# A nanobody against a DUF4258 protein

The starting design is a nanobody modelled with all three CDR loops and part of its framework against two helical stretches of its target, a DUF4258 domain-containing protein from Planctomycetota.

Target: MQLFQKLKTLVFEERYVIGQHASERLEERGMMEWQAVVGLANGVLLKERLDAQPNPIIEVSQILEDGTRVKAVWSYLGNSGFAKLVTVHYFDEE

Starting nanobody: QVQLVESGGGLVQAGGSLRLSCAASGSISRIYLGGWYRQAPGKQRELVAAILGRGRTIYADSVKGRFTLSRDNAKNTVYLQMNSLKPEDTAVYYCNVFSDDTYWGQGTQVTVSS

A model of the two together, with the target as the first chain:
């Protein structure tokens, strides 16, 4: 839970980057970066993986504006102190 | 304990204006995200506007240019100025805030008559 709160605070302080893979996944469905950002506020934490390599991550269930349900993977970049959106997974692809 | 108190809703004629307020009571350190959602009968709740901790604002396309979101950090209050209102803006408007946790307001009705 502590990593989840930390990452939300970083994201809302605009201390985040969108990873290239995440950007491509968003563009495939016509989704905008801000949807992933704002959607984190009401997201449901699925997992924290403090031991993930190279950086700790969270997996969060989010519902986008059009009702599309996604699993977002956010990491904490220890070197910079920024959050990174690593990827999104669309539940209708499973 | 934090409570969100919404005010400013009501009935207004098309083309009119309303100002919604959402005041966070209790002990909070800072609002990192504040905003408004709305839900019309039979429809899903949708984002109207959000303001981030450093002041970036995000608006739904349907309200850009007509609505302005602002925040008063000293009062822990988020405002939505709604101008040029249309009947399709009719909905229950919900305040949503993240600080130490996520909070929702109880909703305030906005009705725009033609």
């Amino acid at each position: 839970m502590q990593l989840f709160q930390k990452l939300k605070t970083l994201v809302f302080e605009e201390r985040y980057v969108i990873g290239q893979h995440a950007s491509e996944r968003l563009e495939e469905r016509g989704m905008m970066e801000w949807q992933a950002v704002v959607g984190l506020a009401n997201g449901v934490l699925l997992k924290e993986r403090l031991d993930a390599q190279p950086n700790p991550i969270i997996e969060v269930s989010q519902i986008l504006e059009d009702g599309t349900r996604v699993k977002a993977v956010w990491s904490y970049l220890g070197n910079s102190g920024f959050a990174k959106l690593v990827t999104v997974h669309y539940f209708d692809e499973e | 304990q934090v409570q969100l108190v919404e005010s400013g809703g009501g009935l207004v004629q098309a083309g009119g204006s309303l100002r919604l307020s959402c005041a966070a009571s209790g002990s909070i350190s800072r609002i990192y995200l504040g905003g408004w959602y709305r839900q019309a009968p039979g429809k899903q709740r949708e984002l109207v506007a959000a303001i981030l901790g450093r002041g970036r604002t995000i608006y739904a396309d349907s309200v850009k240019g007509r609505f302005t979101l602002s925040r008063d950090n000293a009062k822990n209050t988020v405002y939505l100025q709604m101008n040029s209102l249309k009947p399709e803006d009719t909905a229950v408007y919900y305040c949503n805030v993240f600080s130490d946790d996520t909070y929702w307001g109880q909703g305030t009705q906005v009705t725009v008559s033609s």

Numbering is sequential along each chain, not by an antibody scheme. The nanobody's CDR1 and CDR2 meet target Phe12 and Glu13, its CDR3 reaches target Gln5, Lys8 and Asn42, and its framework covers target Trp34 and Val38. All structures and binding outcomes here are predictions, with no measurements behind them. Each design makes substitutions in the incumbent, the best nanobody so far, and is compared with it.

## The surface around target Phe12

What happens with Tyr32Gln, Ala50Lys, Arg54Gln and Phe98Ala together? Tyr32 lies against target Thr9, Phe12 and Glu13, Ala50 against target Val38, Arg54 against target Glu13 and Glu14, and Phe98 against target Gln5, Lys8 and Phe12.

Result: Predicted affinity is much lower, and no reliable pose emerges. Losing aromatic cover on target Phe12 while placing a charge beside a valine could explain this, though no substitution is isolated.

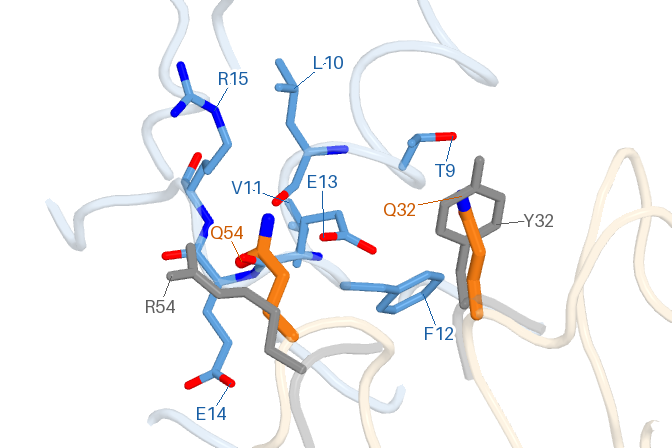
Arg54Gln and Tyr32Gln laid onto the earlier pose near target Phe12 and Glu13, with old side chains gray, new ones orange and target residues blue. Dashes in these pictures mark polar contacts in a single prediction; the text follows the consensus of the predictions, so the two can differ.

How do Ile58Tyr and Phe98Ser fare? Ile58 in CDR2 rests on target Trp34, and Phe98 in CDR3 on target Gln5, Lys8 and Phe12.

Result: Computed binding is about unchanged, and the incumbent stays. The nanobody adopts a different pose in which neither new residue holds a steady contact, so the tie says little about what the original pose tolerates.

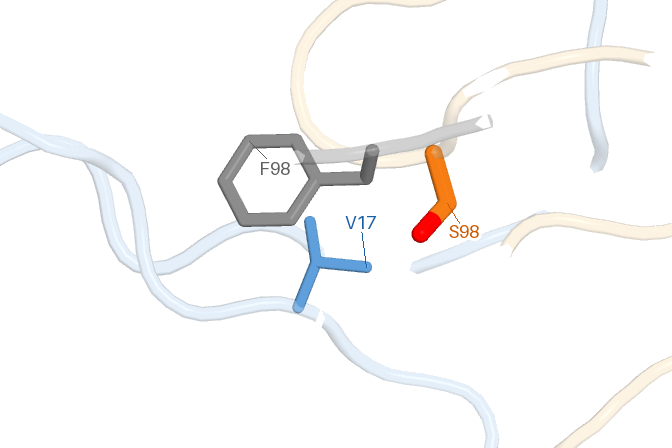
Phe98Ser near target Val17, with the old binder laid onto the new pose.

What does Leu33Tyr do alone? Leu33 in CDR1 touches target Phe12.

Result: Computed binding goes up sharply, and this design becomes the incumbent. Tyr33 keeps target Phe12 and also reaches Val38 and Ala41, so its larger ring probably fills a hydrophobic space between the helical stretches. Binder Ile58 gains target Val38, while binder Ala50, Leu52 and Thr102 lose contacts with target Val38, Glu14 and Ala41, respectively.

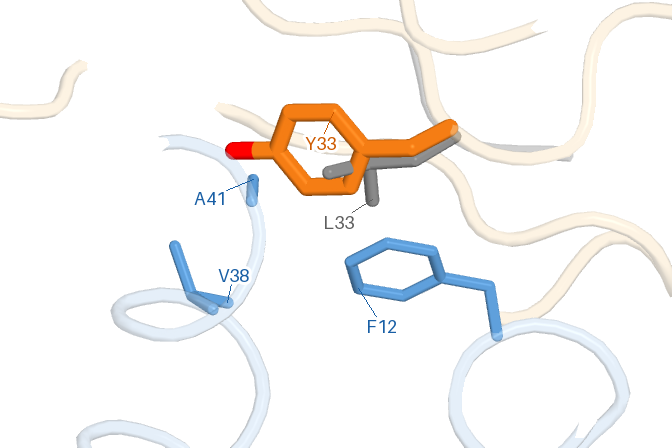
Leu33Tyr with target Phe12, Val38 and Ala41.

What comes of Ile28Val, Tyr33Arg, Gly53Ala and Thr102Val? Ile28 has no steady contact, and Tyr33 spans target Phe12, Val38 and Ala41. Gly53 makes a backbone-to-backbone hydrogen bond with target Phe12, and Thr102 hydrogen-bonds to target Lys8.

Result: Predicted affinity is far lower, with no dependable pose. A charged arginine in the hydrophobic site of Tyr33 is a plausible cause, but the others may contribute.

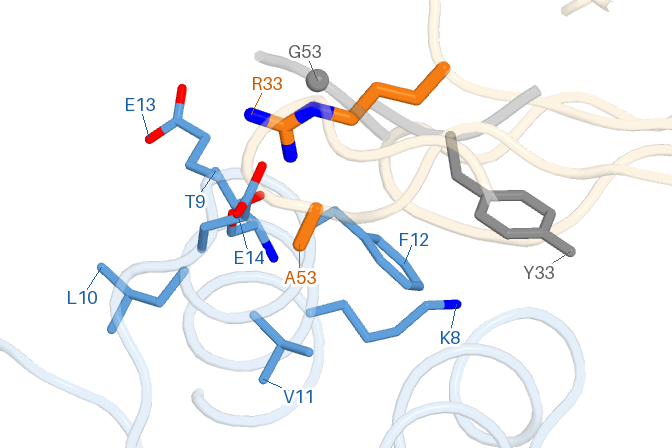
Tyr33Arg and Gly53Ala laid onto the earlier pose, near target Lys8 through Glu14.

And Gly53Tyr by itself? Gly53 in CDR2 bonds through its backbone to that of target Phe12.

Result: Computed binding goes down steeply, and the pose becomes uncertain. The backbones approach closely here, probably leaving too little room for a ring.

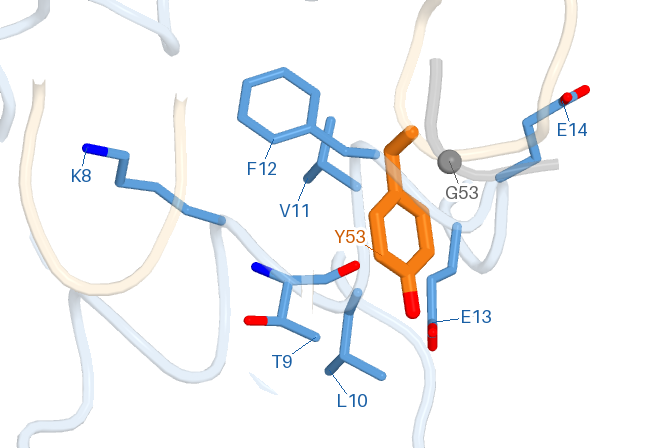
Gly53Tyr laid onto the earlier pose, near target Lys8 through Glu14.

## CDR3 and the neighbouring loops

How does the nanobody respond to Asn96Tyr with Asp100Leu? In CDR3, Asn96 hydrogen-bonds to target Asn42, and Asp100 only grazes target Gln5.

Result: Predicted affinity is much lower, and no clear pose is found. Tyrosine may fit poorly where the compact amide meets target Asn42, although an effect of Leu100 cannot be excluded.

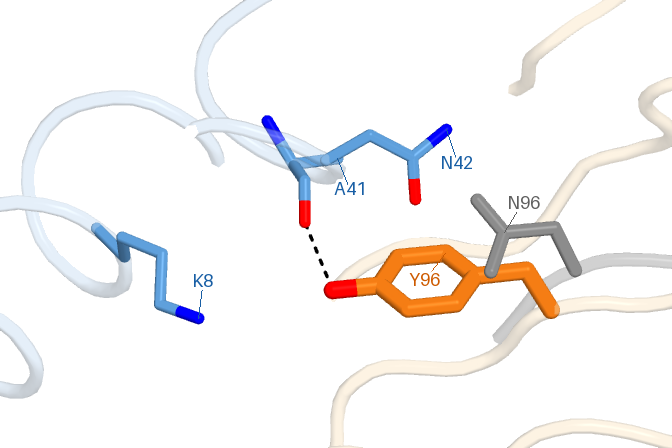
Asn96Tyr with target Lys8, Ala41 and Asn42.

What follows from Tyr32Phe, which removes a hydroxyl? Tyr32 in CDR1 lies against target Thr9, Phe12 and Glu13.

Result: Computed binding goes down by a large margin, leaving no trustworthy pose. The hydroxyl seems to matter, perhaps because it suits these partly polar surroundings, but the contacts show no hydrogen bond to explain the loss.

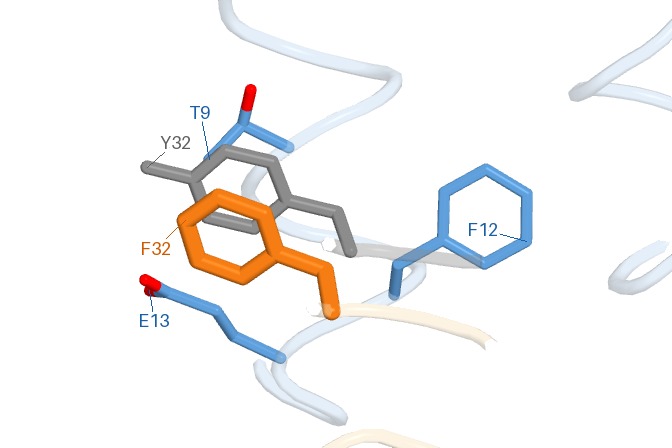
Tyr32Phe with target Thr9, Phe12 and Glu13.

What about Leu52Met with Phe98Val? Both original residues touch target Phe12, and Phe98 also covers target Gln5 and Lys8.

Result: The pair gives far lower predicted affinity and no settled pose. Valine may be too short to span the helix face in this orientation, though Met52 could share the blame.

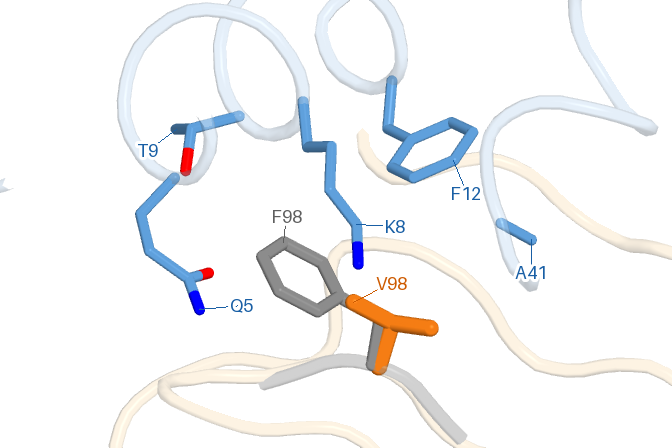
Phe98Val laid onto the earlier pose, with target Gln5, Lys8, Thr9, Phe12 and Ala41.

Where do Leu52Phe and Asp101Gly lead? Leu52 in CDR2 touches target Phe12, while Asp101 in CDR3 has no lasting contact.

Result: Predicted affinity is higher, and both substitutions enter the incumbent. Phe52 reaches target Phe12, Glu14, Val37 and Val38, and Gly101 brushes target Gln5. Binder Arg54 gains a salt bridge to target Glu13, while binder Tyr32 loses target Phe12. Broader hydrophobic packing may account for the gain, but the two substitutions are not separated.

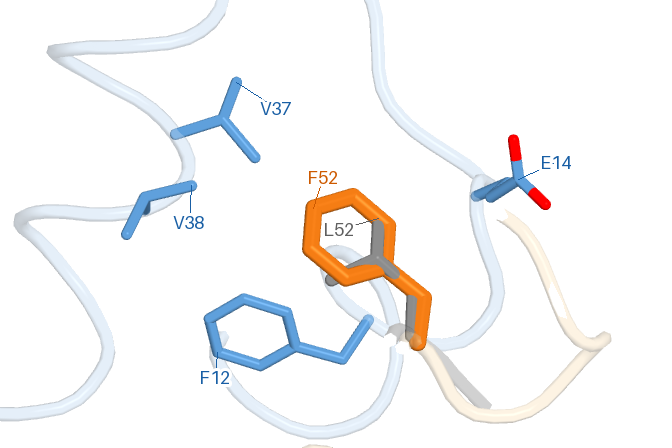
Leu52Phe with target Phe12, Glu14, Val37 and Val38.

## The helix from target Gln5 to Glu13

What is the effect of Gly53Arg, Arg56Ser, Phe98Tyr and Ser99Trp? Gly53 bonds to the backbone of target Phe12, and Arg56 touches target Glu14 and hydrogen-bonds to target Tyr16. Phe98 now covers target Gln5 and Lys8, and the backbone of Ser99 bonds to target Gln5.

Result: Computed binding goes down heavily, with no reliable pose. Arg53 may crowd the backbone contact, and Ser56 is probably too short to reach target Tyr16.

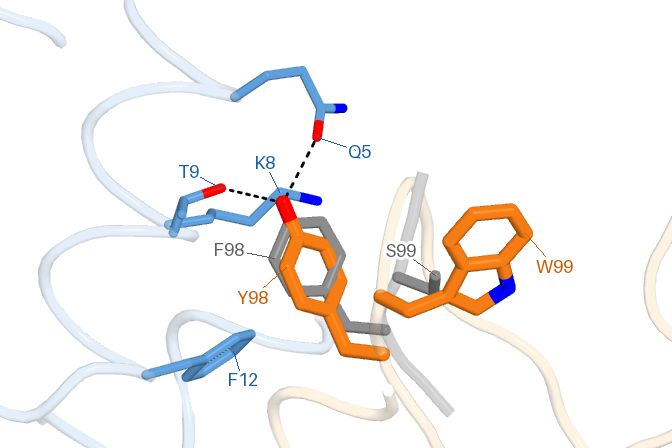
Phe98Tyr and Ser99Trp with target Gln5, Lys8, Thr9 and Phe12.

How do Gly53His and Thr102Ile compare with the incumbent? Gly53 hydrogen-bonds to the backbone of target Phe12, and Thr102 to target Lys8.

Result: Predicted affinity is much lower, and the nanobody's placement is unclear. Histidine plausibly crowds position 53 as tyrosine would, and isoleucine has no hydroxyl to offer target Lys8.

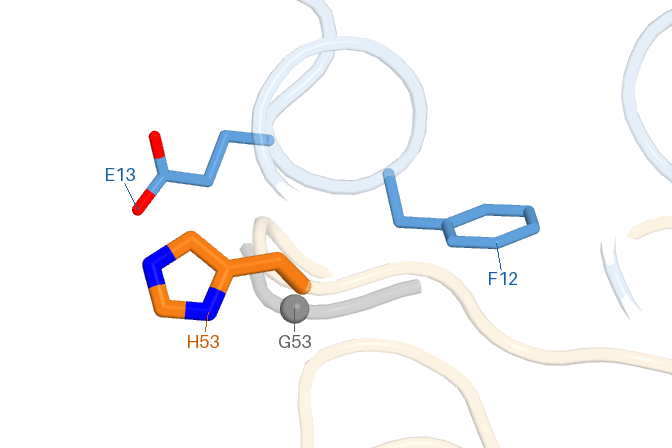
Gly53His with target Phe12 and Glu13.

What do Arg30Glu, Arg54Lys, Ile58Leu and Phe98His bring? Both arginines form salt bridges with target Glu13, and Arg54 also bonds to its backbone. Ile58 rests on target Trp34, and Phe98 on target Gln5 and Lys8.

Result: A large drop in computed binding follows, without a convincing pose. Glu30 puts a negative charge near target Glu13, so repulsion is one likely contributor.

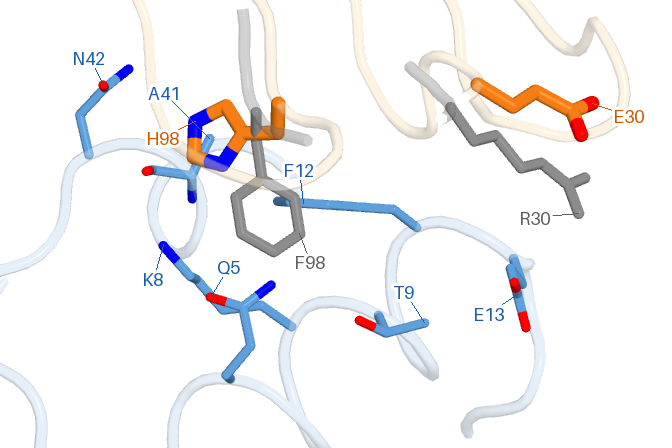
Phe98His and Arg30Glu with target residues including Gln5, Lys8, Phe12 and Glu13.

What if the substitutions are Tyr32Asn, Gly53Ser, Ser99Ala and Asp100Gly? Tyr32 lies on target Thr9 and Glu13, and Gly53 bonds to target Phe12. Ser99 bonds through its backbone to target Gln5, which Asp100 skims.

Result: Predicted affinity is far lower, and no pose is well defined. Asparagine lacks the ring and reach of Tyr32, a position already sensitive to a smaller change, but the cause is not isolated.

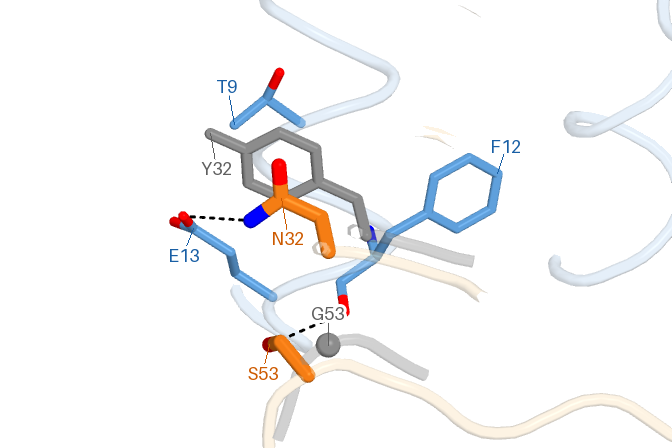
Tyr32Asn and Gly53Ser with target Thr9, Phe12 and Glu13.

How does a design with Ser29Gly, Phe52Leu, Gly53Ala and Phe98Trp behave? Ser29 has no steady contact, and Phe52 touches target Phe12, Glu14, Val37 and Val38. Gly53 bonds to target Phe12, and Phe98 covers target Gln5 and Lys8.

Result: Computed binding goes up, and all four are carried forward. Trp98 spans target Gln5, Lys8, Thr9 and Phe12. Ala53 keeps the backbone bond and adds contact with target Glu13, so a methyl group fits here. Leu52 touches only lightly, and Gly29 makes no stable contact. Binder Tyr32 regains target Phe12, while binder Arg54 loses its salt bridge and Thr102 its hydrogen bond. The added packing may outweigh these losses, though no single substitution can be credited.

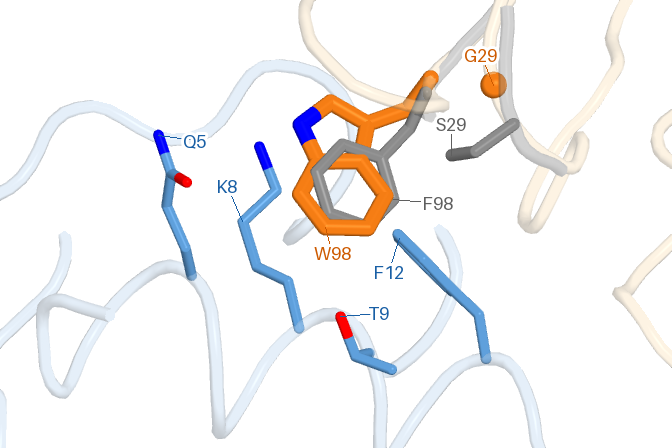
Phe98Trp and Ser29Gly with target Gln5, Lys8, Thr9 and Phe12.

## The patch at target Val38 and Ala41

What happens under Tyr33Ser and Leu52Tyr? Tyr33 bridges target Phe12, Val38 and Ala41, while Leu52 brushes target Phe12, Glu14 and Val37.

Result: Predicted affinity is much lower, with no dependable pose. Serine probably leaves the hydrophobic space empty, and Tyr52 may be unable to compensate.

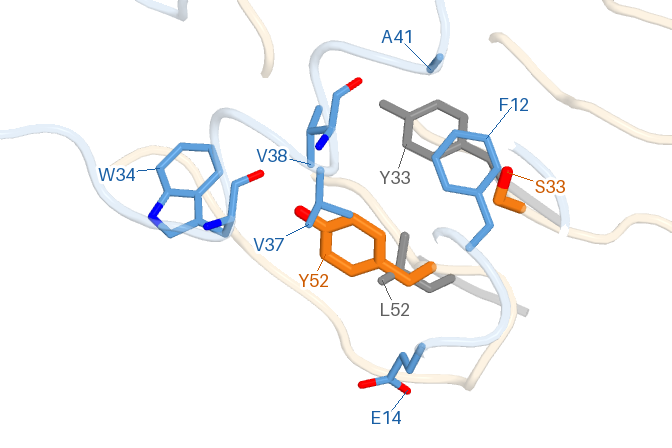
Leu52Tyr and Tyr33Ser laid onto the earlier pose, with target residues including Phe12, Val37, Val38 and Ala41.

What do Arg30Glu, Tyr33Phe, Asn96Arg and Trp98Phe do together? Arg30 pairs with target Glu13, and Asn96 with target Asn42. Tyr33 covers target Phe12, Val38 and Ala41, and Trp98 covers target Gln5, Lys8, Thr9 and Phe12.

Result: Computed binding goes down sharply. Both phenylalanines keep their predecessors' partners, and Arg96 bonds to target Asn42 and the backbone of target Ala41, but Glu30 has no steady contact. The lost salt bridge is the clearest suspect, although retaining partners need not mean fitting them equally well.

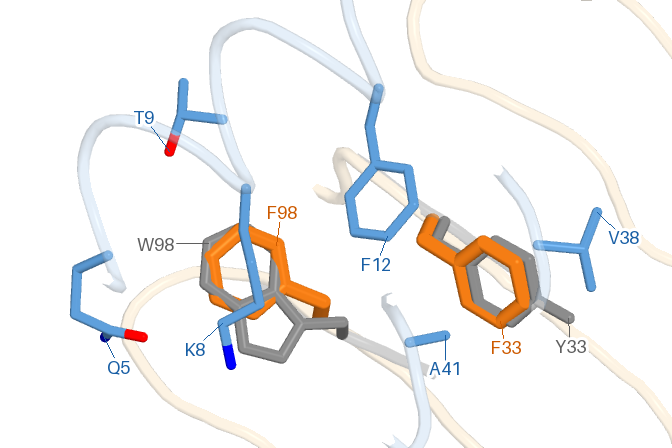
Trp98Phe and Tyr33Phe with target Gln5, Lys8, Thr9, Phe12, Val38 and Ala41.

## The whole interface

The best design carries Ser29Gly, Leu33Tyr, Gly53Ala, Phe98Trp and Asp101Gly. Its predicted affinity is much higher than at the start, and its interface is modelled with confidence.

Best nanobody: QVQLVESGGGLVQAGGSLRLSCAASGSIGRIYYGGWYRQAPGKQRELVAAILARGRTIYADSVKGRFTLSRDNAKNTVYLQMNSLKPEDTAVYYCNVWSDGTYWGQGTQVTVSS

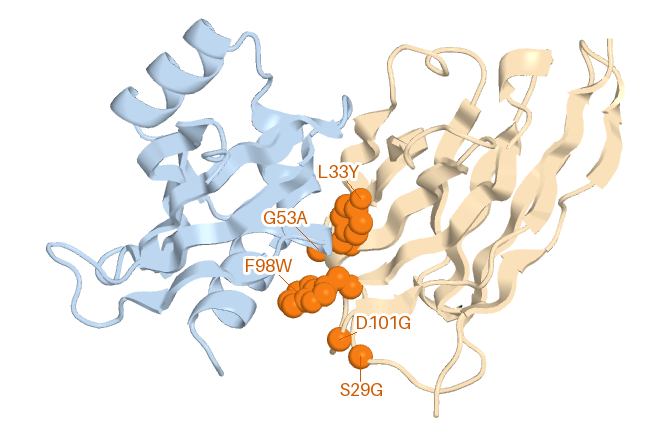
The final complex, with the target pale blue, the binder pale orange and side chains that differ from the start as orange spheres.

The predictions favor a binder that surrounds target Phe12 with aromatic side chains. Binder Tyr33, the only substitution shown to help on its own, links it to target Val38 and Ala41. Binder Tyr32 is favored with its hydroxyl intact, and Trp98 covers the adjoining helix face. Binder position 53 suits glycine or alanine, preserving the backbone bond to target Phe12.

Around this core, the models favor binder Arg30 opposite target Glu13, Arg56 reaching target Tyr16, and Asn96 and Trp104 meeting target Asn42. Binder Leu47 and Ile58 supply hydrophobic cover for target Val38, with Ile58 also on Trp34.

The predictions argue against bulk at binder position 53 and replacement of binder Tyr32. On the weaker evidence of combined substitutions, they also disfavor a charged or small polar residue at binder position 33 and a negative charge facing target Glu13.